# A nanobody against a GreA/GreB C-terminal domain

The surface this nanobody covers is built from strands, loops and short stretches of helix. It includes a patch of aromatic and aliphatic side chains, an acidic turn, and loops bearing serine, alanine and proline. It belongs to the transcription elongation factor GreA/GreB C-terminal domain-containing protein of a Chloroflexota bacterium.

Target sequence: MTTIVCDRDTVKVGSRVRVLFSDGEEEYTIVGVEDADAVSRRISMESPLAVALLGHGAGEQVKVRAPGGLRAVTILDIASIY

Starting nanobody: QVQLVESGGGLVQAGGSLTLSCVASGRTSYISAMGWFRQAPGKEREFVAAIDRIDGSTNYADSVKGRFTISRDDAKNTVYLQMNSLKPEETAVYYCAAISLGGRYDNPNNYAYWGQGTQVTVSS

Here is the predicted structure of the unmutated complex.
């Protein structure tokens, strides 16, 4: 089957992504714009966090603009919830 | 893990002023914006104002531009809504809300955290 570099290992719309911030872990589901529900950690694909995560794989670090400047966010785990 | 507490609501005569406050506590490092929504009886919750915590930019609903001012005190993790020239139709529960690295400020579904609300009543 496809190797570690296959699309199933990258963040896409419909992915459930566990990420590490400087002050703890969070889990998000990336959804379409009309399906956003931030209270339930369903973030819009257009949000700054989602844009930074899309297309990246587990173990990768991405940068996100936050209060105080750019912050590193590490992708810990990716799962699909189609 | 983020709590928002509003204060400053109350009863005011039409044409009067009030200042609302909202204090954020908990894991606030990634709160990228804070804002206010209001809900009158029988109506949907509507956007009032928001302030971006990264660049300080402000956004207002058209119905309040020029009369309401949102501001912040980052040292206290507090935002304020100064409401001037209040109208009776602005009677509502006002909710503080916060975005964690999220989308558009005028869409309530992008706000991850919400306060319990504070009543503002504007008498004619």
């Amino acid at each position: 089957m496809t190797t570690i570099v296959c699309d199933r290992d990258t963040v896409k719309v419909g992915s459930r992504v566990r990420v590490l911030f400087s002050d703890g872990e969070e889990e998000y589901t990336i959804v379409g714009v009309e399906d956003a529900d931030a209270v339930s950690r369903r973030i819009s694909m257009e949000s700054p966090l989602a844009v930074a995560l899309l297309g990246h794989g587990a173990g990768e670090q991405v940068k996100v603009r936050a209060p105080g400047g750019l912050r590193a966010v590490t992708i810990l785990d990716i799962a699909s919830i189609y | 893990q983020v709590q928002l507490v509003e204060s400053g609501g109350g009863l005011v005569q039409a044409g009067g002023s009030l200042t609302l406050s909202c204090v954020a506590s908990g894991r606030t490092s990634y709160i990228s914006a804070m804002g206010w929504f209001r809900q009158a009886p029988g109506k949907e919750r509507e956007f009032v104002a928001a302030i971006d915590r990264i660049d300080g930019s402000t956004n207002y609903a058209d119905s309040v531009k020029g009369r309401f001012t949102i501001s912040r005190d980052d040292a206290k993790n507090t935002v304020y809504l100064q409401m001037n020239s209040l109208k009776p139709e602005e009677t509502a529960v006002y909710y503080c809300a916060a975005i964690s690295l999220g989308g558009r400020y005028d869409n309530p579904n992008n706000y991850a955290y919400w306060g319990q609300g504070t009543q503002v009543t504007v008498s004619s």

All structures and effects described here are computed predictions, not measurements. Residues are numbered sequentially along each chain, not by an antibody scheme. Every change is in the binder, and each variant is compared with the parent sequence, meaning the best design so far.

## Y30W, S100F and G103Y

In CDR1, Y30 lies against target F21, D23, A66 and R71 and hydrogen-bonds to S22. In CDR3, S100 only grazes target Y28, and G103 grazes target S47 and P48. With all three changed, the variant comes out ahead in the prediction and becomes the parent sequence.

W30 keeps a bond to target S22 and reaches V73, while F100 covers target F21 and Y28. Y103 lies along target S44, E46, S47 and P48, hydrogen-bonding to S44. Binder S29 gains bonds to target D23 and R71, though binder L101 loses its backbone bond to target L49. Larger rings probably bury more surface, but this variant cannot apportion the credit.

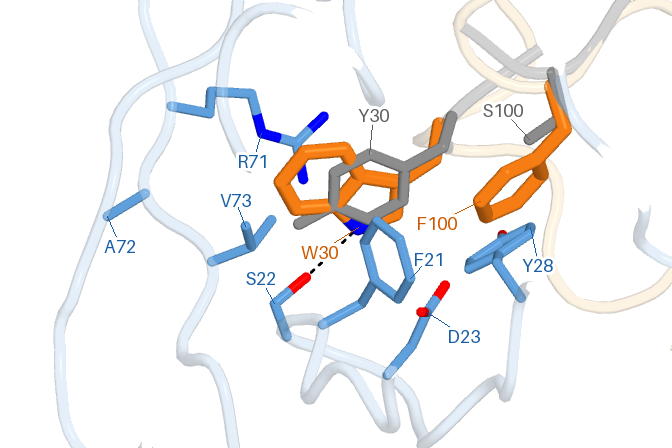
Y30W and S100F near target F21, S22, Y28 and V73, with old side chains gray, new ones orange and target residues blue. These views use one predicted model apiece and draw its polar contacts as dashes; the discussion ignores those that don't recur across predictions.

## F100W

F100, resting on target F21 and Y28, becomes tryptophan. Predicted affinity is about the same, and the parent sequence stays. W100 still meets target F21 and now hydrogen-bonds to Y28, while binder S29 loses its bond to target D23. Either ring seems to suit the site.

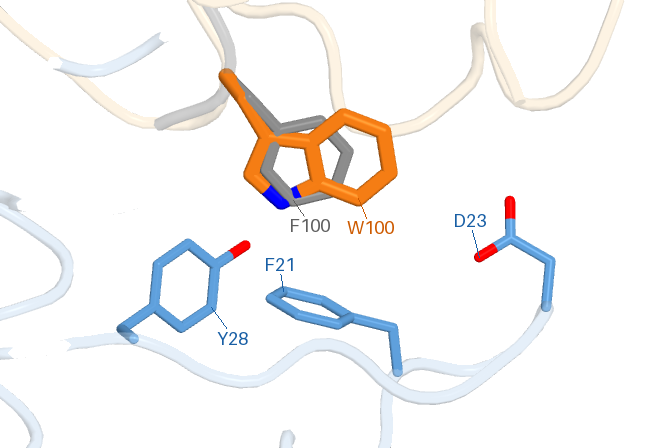
F100W beside target F21, D23 and Y28.

## S32G, G102A and N109G

S32 and G102 lightly touch target P67 and P48, respectively, and N109 shares a backbone hydrogen bond with target A38. The variant comes out far behind in the prediction.

Those contacts persist, but binder R27 loosens its hold on target D23 and G24, and F100 leaves target Y28. Two new glycines may make the loops too flexible, although no change is isolated.

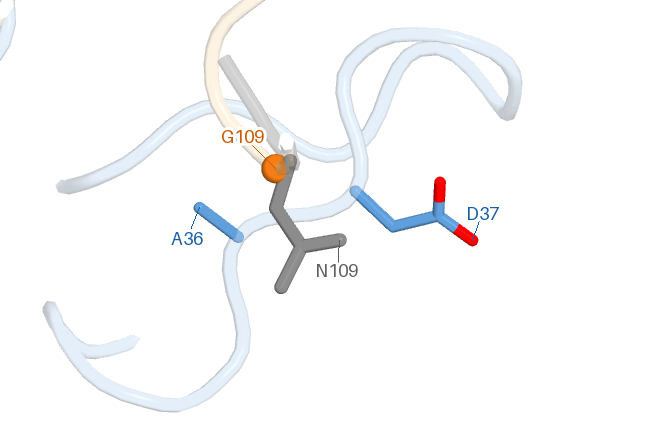
N109G near target A36 and D37.

## G102R

Arginine replaces G102, which just brushes target P48. Predicted affinity decreases sharply. R102 makes the same faint contact, so the contacts do not explain the loss. A long, charged side chain may be hard to accommodate here.

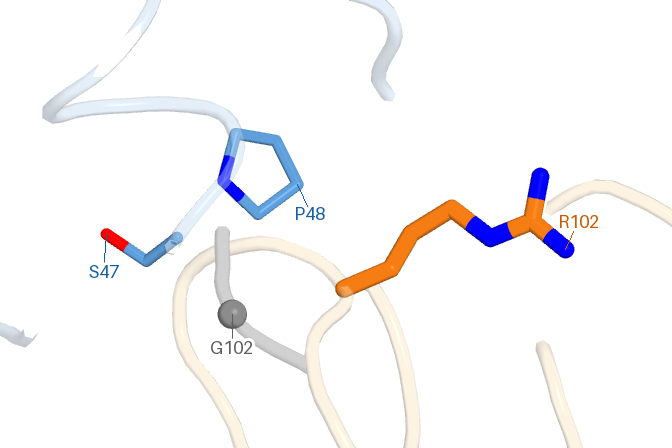
G102R beside target S47 and P48.

## Y111V

Y111 in CDR3, only marginally in contact with target A38 and V39, becomes valine. The variant falls far behind in the prediction and cannot be placed reliably on the target. Such slight contacts hardly account for this, so the tyrosine may instead support the shape of its own loop.

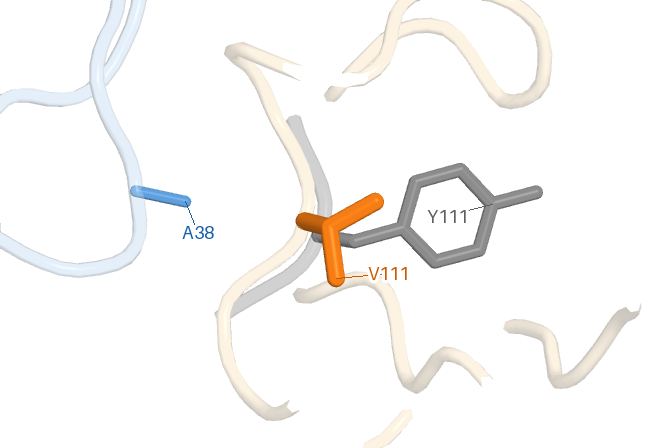
Y111V near target A38, laid onto the parent sequence's pose.

## I54T, Y111K and Y113F

I54 in CDR2 sits against target R65, A66 and P67. Y111 skims target A38 and V39, and Y113 skims target E26 and R41. Predicted affinity decreases greatly, and no dependable binding arrangement emerges. Losing Y111 could be enough, as the valine variant suggests, but the other changes may contribute.

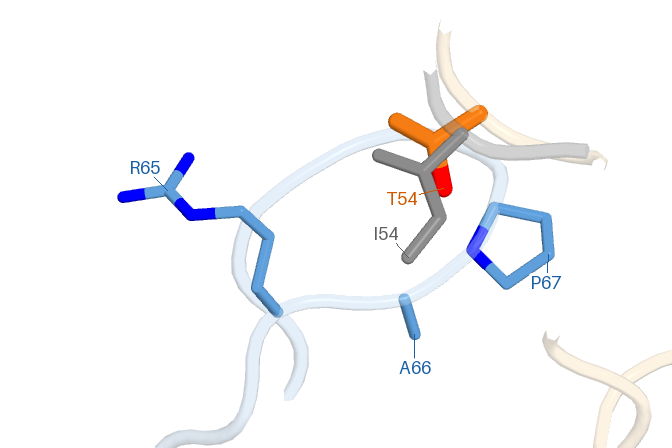
I54T by target R65, A66 and P67, overlaid on the parent sequence's pose.

## L101V, G102R and Y103R

L101 nestles among target F21, L49 and A66, G102 brushes target P48, and Y103 covers target S44 and E46 through P48. This variant comes out far behind in the prediction, with its position on the target uncertain. G102R is already costly alone, so the other two changes cannot be judged.

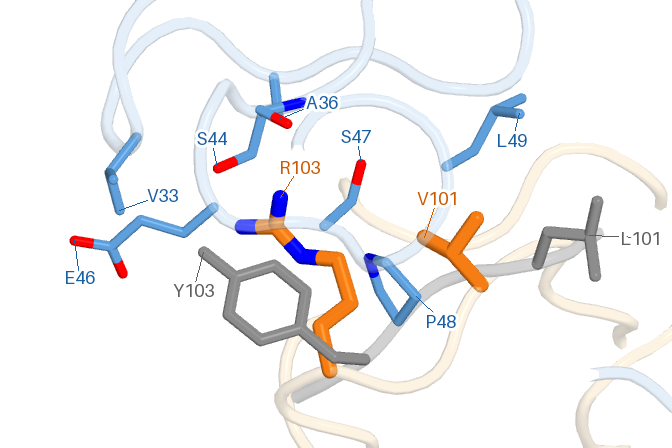
Y103R and L101V near target S44, E46, P48 and L49, laid onto the parent sequence's pose.

## W30H, G102W and N109Y

W30 spans target F21, A66, R71 and V73 and bonds to S22. G102 grazes target P48, and N109 pairs with the backbone of target A38. A large decrease in predicted affinity follows.

H30 retains only target F21. W102 settles against target S47 and P48, while Y103 loses target S44 and Y109 keeps the backbone bond. A smaller ring at 30 and crowding at 102 are both plausible causes.

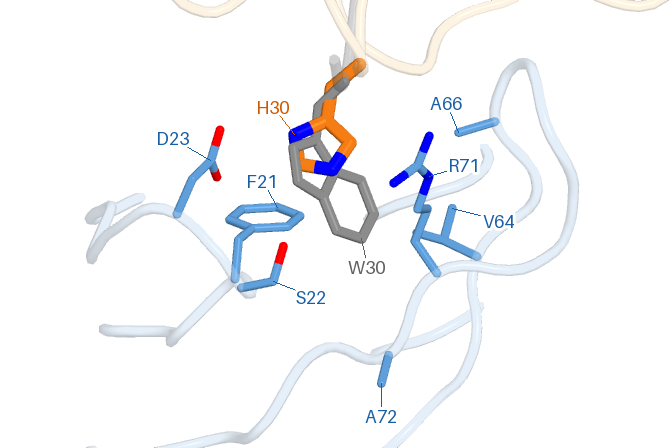
W30H among target F21, S22, A66 and R71.

## G102F

Phenylalanine replaces G102 at its glancing contact with target P48. The prediction puts this variant far behind. F102 gains no contacts, and its neighbor Y103 loses target S44 and E46. Bulk at 102 appears to push the tyrosine out of place.

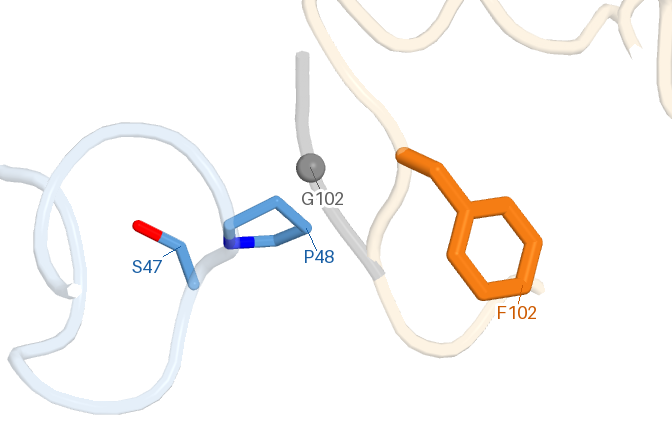
G102F beside target S47 and P48.

## W30D

Aspartate replaces W30, whose ring touches target F21, A66, R71 and V73. Predicted affinity decreases steeply. D30 forms a salt bridge with target R71, but gives up the other contacts and sits near the like charge of target D23. Binder R27 and S29 also lose hydrogen bonds to target D23. The ion pair probably cannot repay the lost burial and added repulsion.

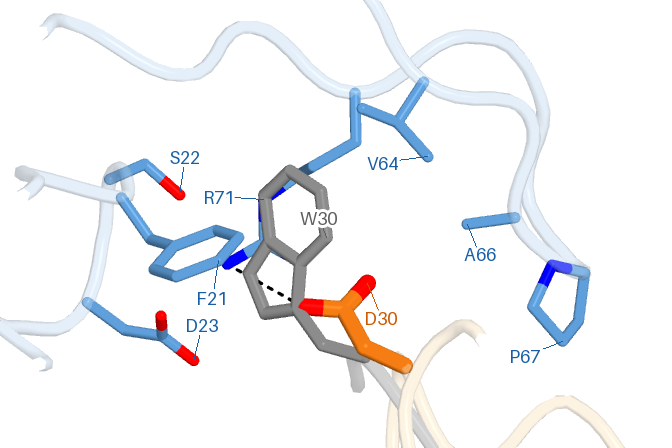
W30D among target F21, D23, A66 and R71.

## L101Y

L101, seated against target F21, L49 and A66, becomes tyrosine. The variant comes out far behind in the prediction. Y101 keeps target F21 and L49 and exchanges A66 for V64, while binder R27 and S29 lose hydrogen bonds to target D23. The larger, more polar side chain may fit this hydrophobic site poorly and shift CDR1.

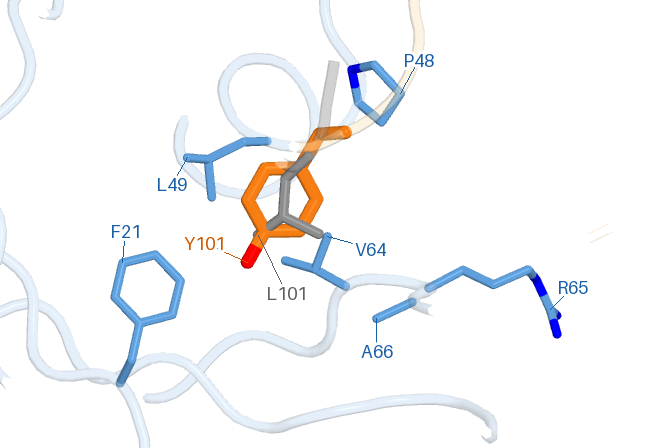
L101Y among target F21, L49, V64 and A66.

## S29A, I31F and Y103Q

S29 hydrogen-bonds to target D23 and R71, I31 skims target P67, and Y103 lies along target S44 and E46 through P48. Predicted affinity is essentially unchanged, and the changes are not carried forward.

A29 loses the serine's bonds, and F31 remains peripheral. Q103 touches target P48 and bonds to the backbone of E46. Binder L101 regains its backbone bond to target L49, and W30 switches its bond from target S22 to D23. Gains and losses may cancel.

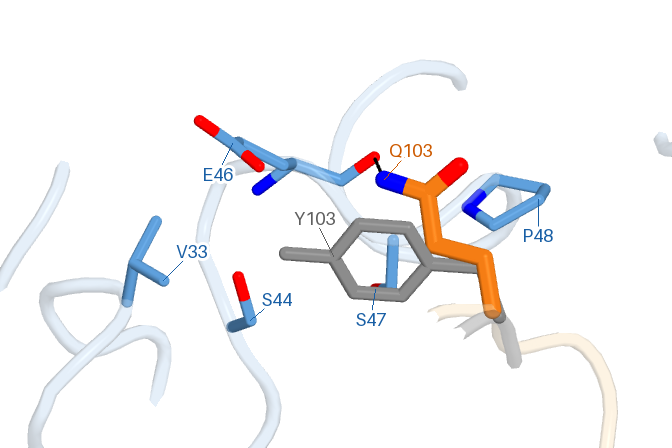
Y103Q beside target S44, E46, S47 and P48.

## W30R

Arginine takes the place of W30 against target F21, A66, R71 and V73. In the prediction, the variant lands far behind. R30 keeps target F21 and forms salt bridges with D23 and E26, but leaves the rest of the patch. Binder F100 also loses target F21 and Y28. As with aspartate, charge pairing seems a poor substitute for a broad ring.

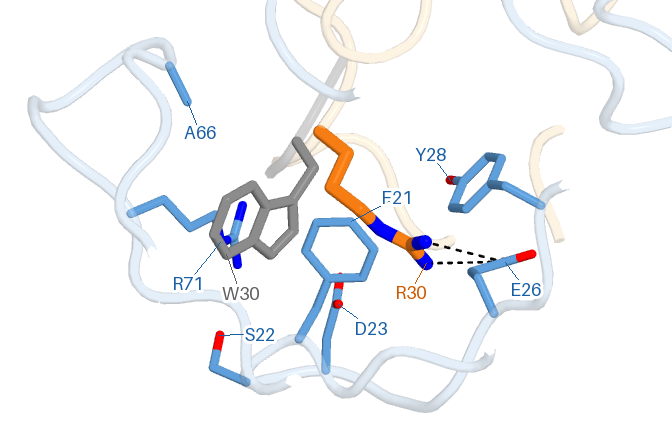
W30R near target F21, D23, E26 and Y28.

## R27Y

R27 in CDR1 lies across the target's acidic turn, touching G24, forming salt bridges with D23 and E26, and bonding to the D23 backbone. With tyrosine here, predicted affinity decreases greatly. Y27 merely rests on target D23, which suggests that this position needs arginine's charge and hydrogen-bond donors.

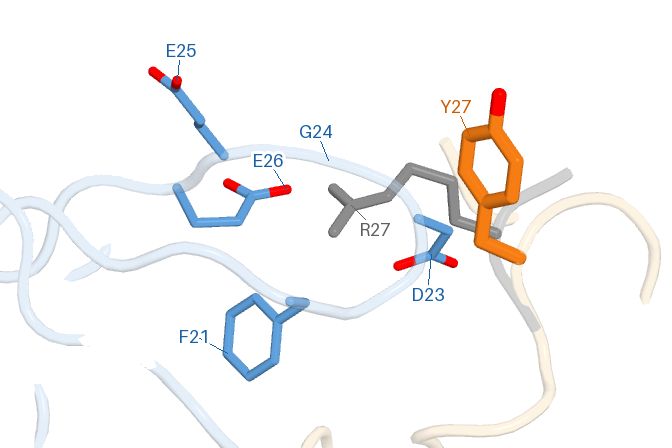
R27Y beside target D23, G24 and E26.

## G102N

Asparagine replaces G102, which scarcely reaches target P48. Predicted affinity increases, and this variant becomes the parent sequence.

N102 lightly touches target A38, I43, S47 and P48, and binder R53 comes to rest on target P67. These modest contacts do not fully explain the gain. A compact, neutral amide may fill a little space or steady the loop where arginine and phenylalanine are too large.

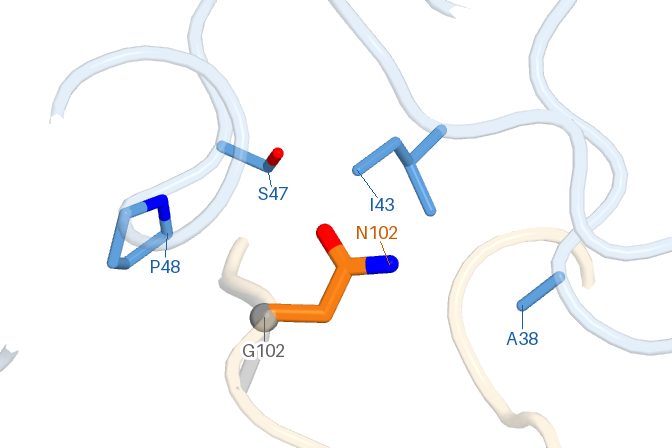
G102N among target A38, I43, S47 and P48.

## R27L, R53G and Y111V

R27 pairs with target D23 and E26, R53 leans on target P67, and Y111 grazes target A38 and V39. The variant comes out far behind in the prediction and has no trustworthy modelled complex. Y111V is damaging alone, and removing the charge at 27 probably adds to the cost.

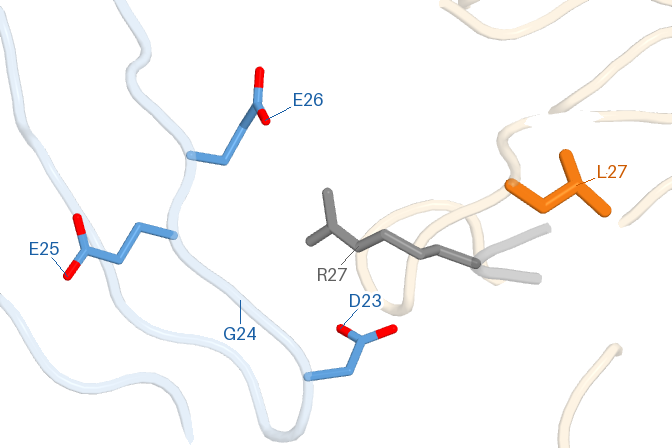
R27L near target D23, G24 and E26, overlaid on the parent sequence's pose.

## R27N, W30I and N110V

R27 engages target D23 and E26, W30 covers target F21, A66, R71 and V73, and N110 skims target A36 and A38. Predicted affinity decreases sharply, and the binder's placement is unresolved. Losing both main CDR1 contacts is a likely cause, though the effect of N110V is unknown.

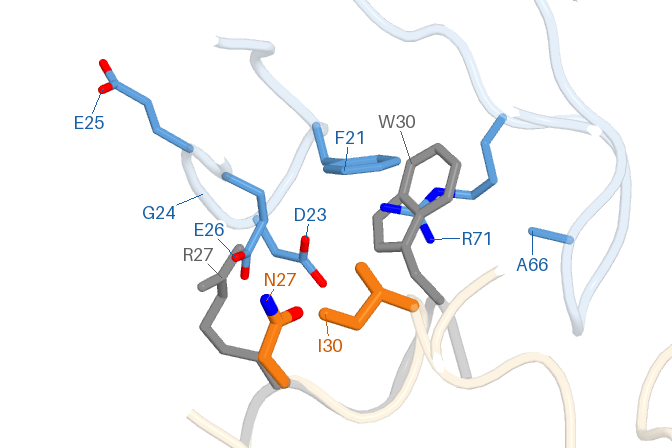
W30I and R27N near target F21, D23, E26 and R71, laid onto the parent sequence's pose.

## F100S

F100, lying on target F21 and Y28, returns to the original serine. The variant comes out behind in the prediction. S100 only brushes target Y28, and binder R53 leaves target P67. This reversal isolates one of the first changes and indicates that the ring contributes, probably by burying the target's aromatic surface.

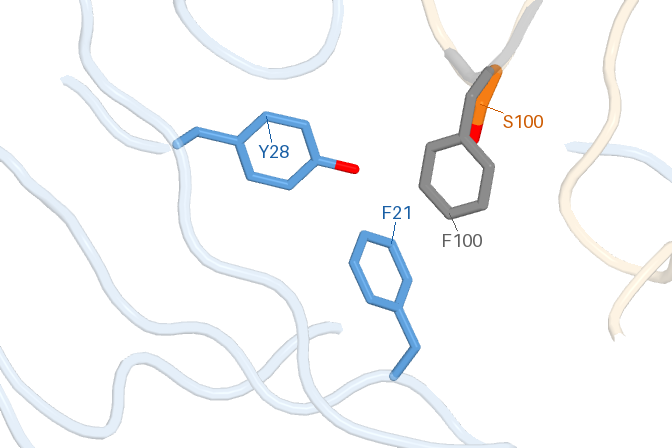
F100S beside target F21 and Y28.

## W30S, L101Y and Y103G

W30 and L101 share target F21 and A66, with L101 also reaching target L49 and V64. Y103 covers target S44 and E46 through P48. The decrease in predicted affinity is large.

S30 is left with a hydrogen bond to target R71, and G103 hardly meets the target. Y101 touches target F21, L49 and V64 and bonds to R71 and the L49 backbone. The new bonds apparently cannot offset two lost rings and a change that is costly alone.

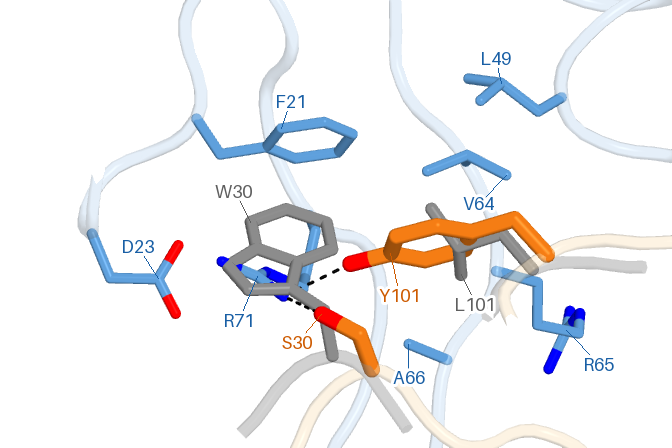
L101Y and W30S among target F21, L49, V64 and R71.

## The resulting design

The best design carries Y30W, S100F, G102N and G103Y, and comes out far ahead of the starting nanobody in the prediction.

Final sequence: QVQLVESGGGLVQAGGSLTLSCVASGRTSWISAMGWFRQAPGKEREFVAAIDRIDGSTNYADSVKGRFTISRDDAKNTVYLQMNSLKPEETAVYYCAAIFLNYRYDNPNNYAYWGQGTQVTVSS

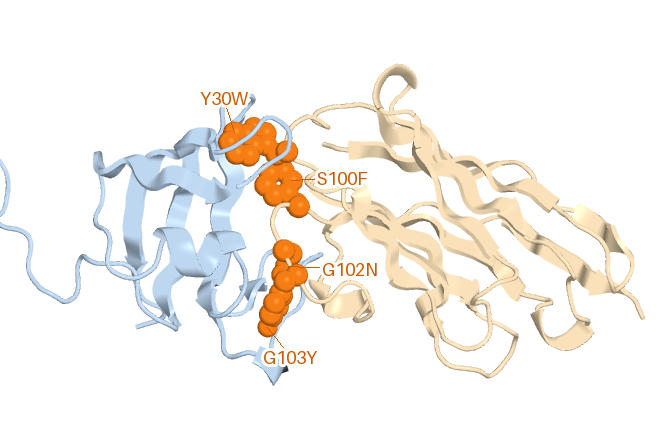
The final complex, with the target pale blue, the binder pale orange, and the side chains changed by Y30W, S100F, G102N and G103Y as orange spheres.

## What this target wants from a binder

The predictions favor hydrophobic cover around target F21, supplied by binder tryptophan at 30, leucine at 101, and phenylalanine or tryptophan at 100. Beside this patch, they favor arginine at 27 to pair with target D23 and E26.

Near target P48, asparagine is the preferred residue among those tried at binder position 102. Tyrosine fits at 103, although glutamine is tolerated there alongside other changes. Binder Y111 is worth keeping despite its slight contact with the target.

The predictions disfavor either charge in place of the ring at 30, tyrosine at 27 or 101, serine at 100, and large side chains at 102. On this surface, a new salt bridge is not expected to help if it costs the hydrophobic cover.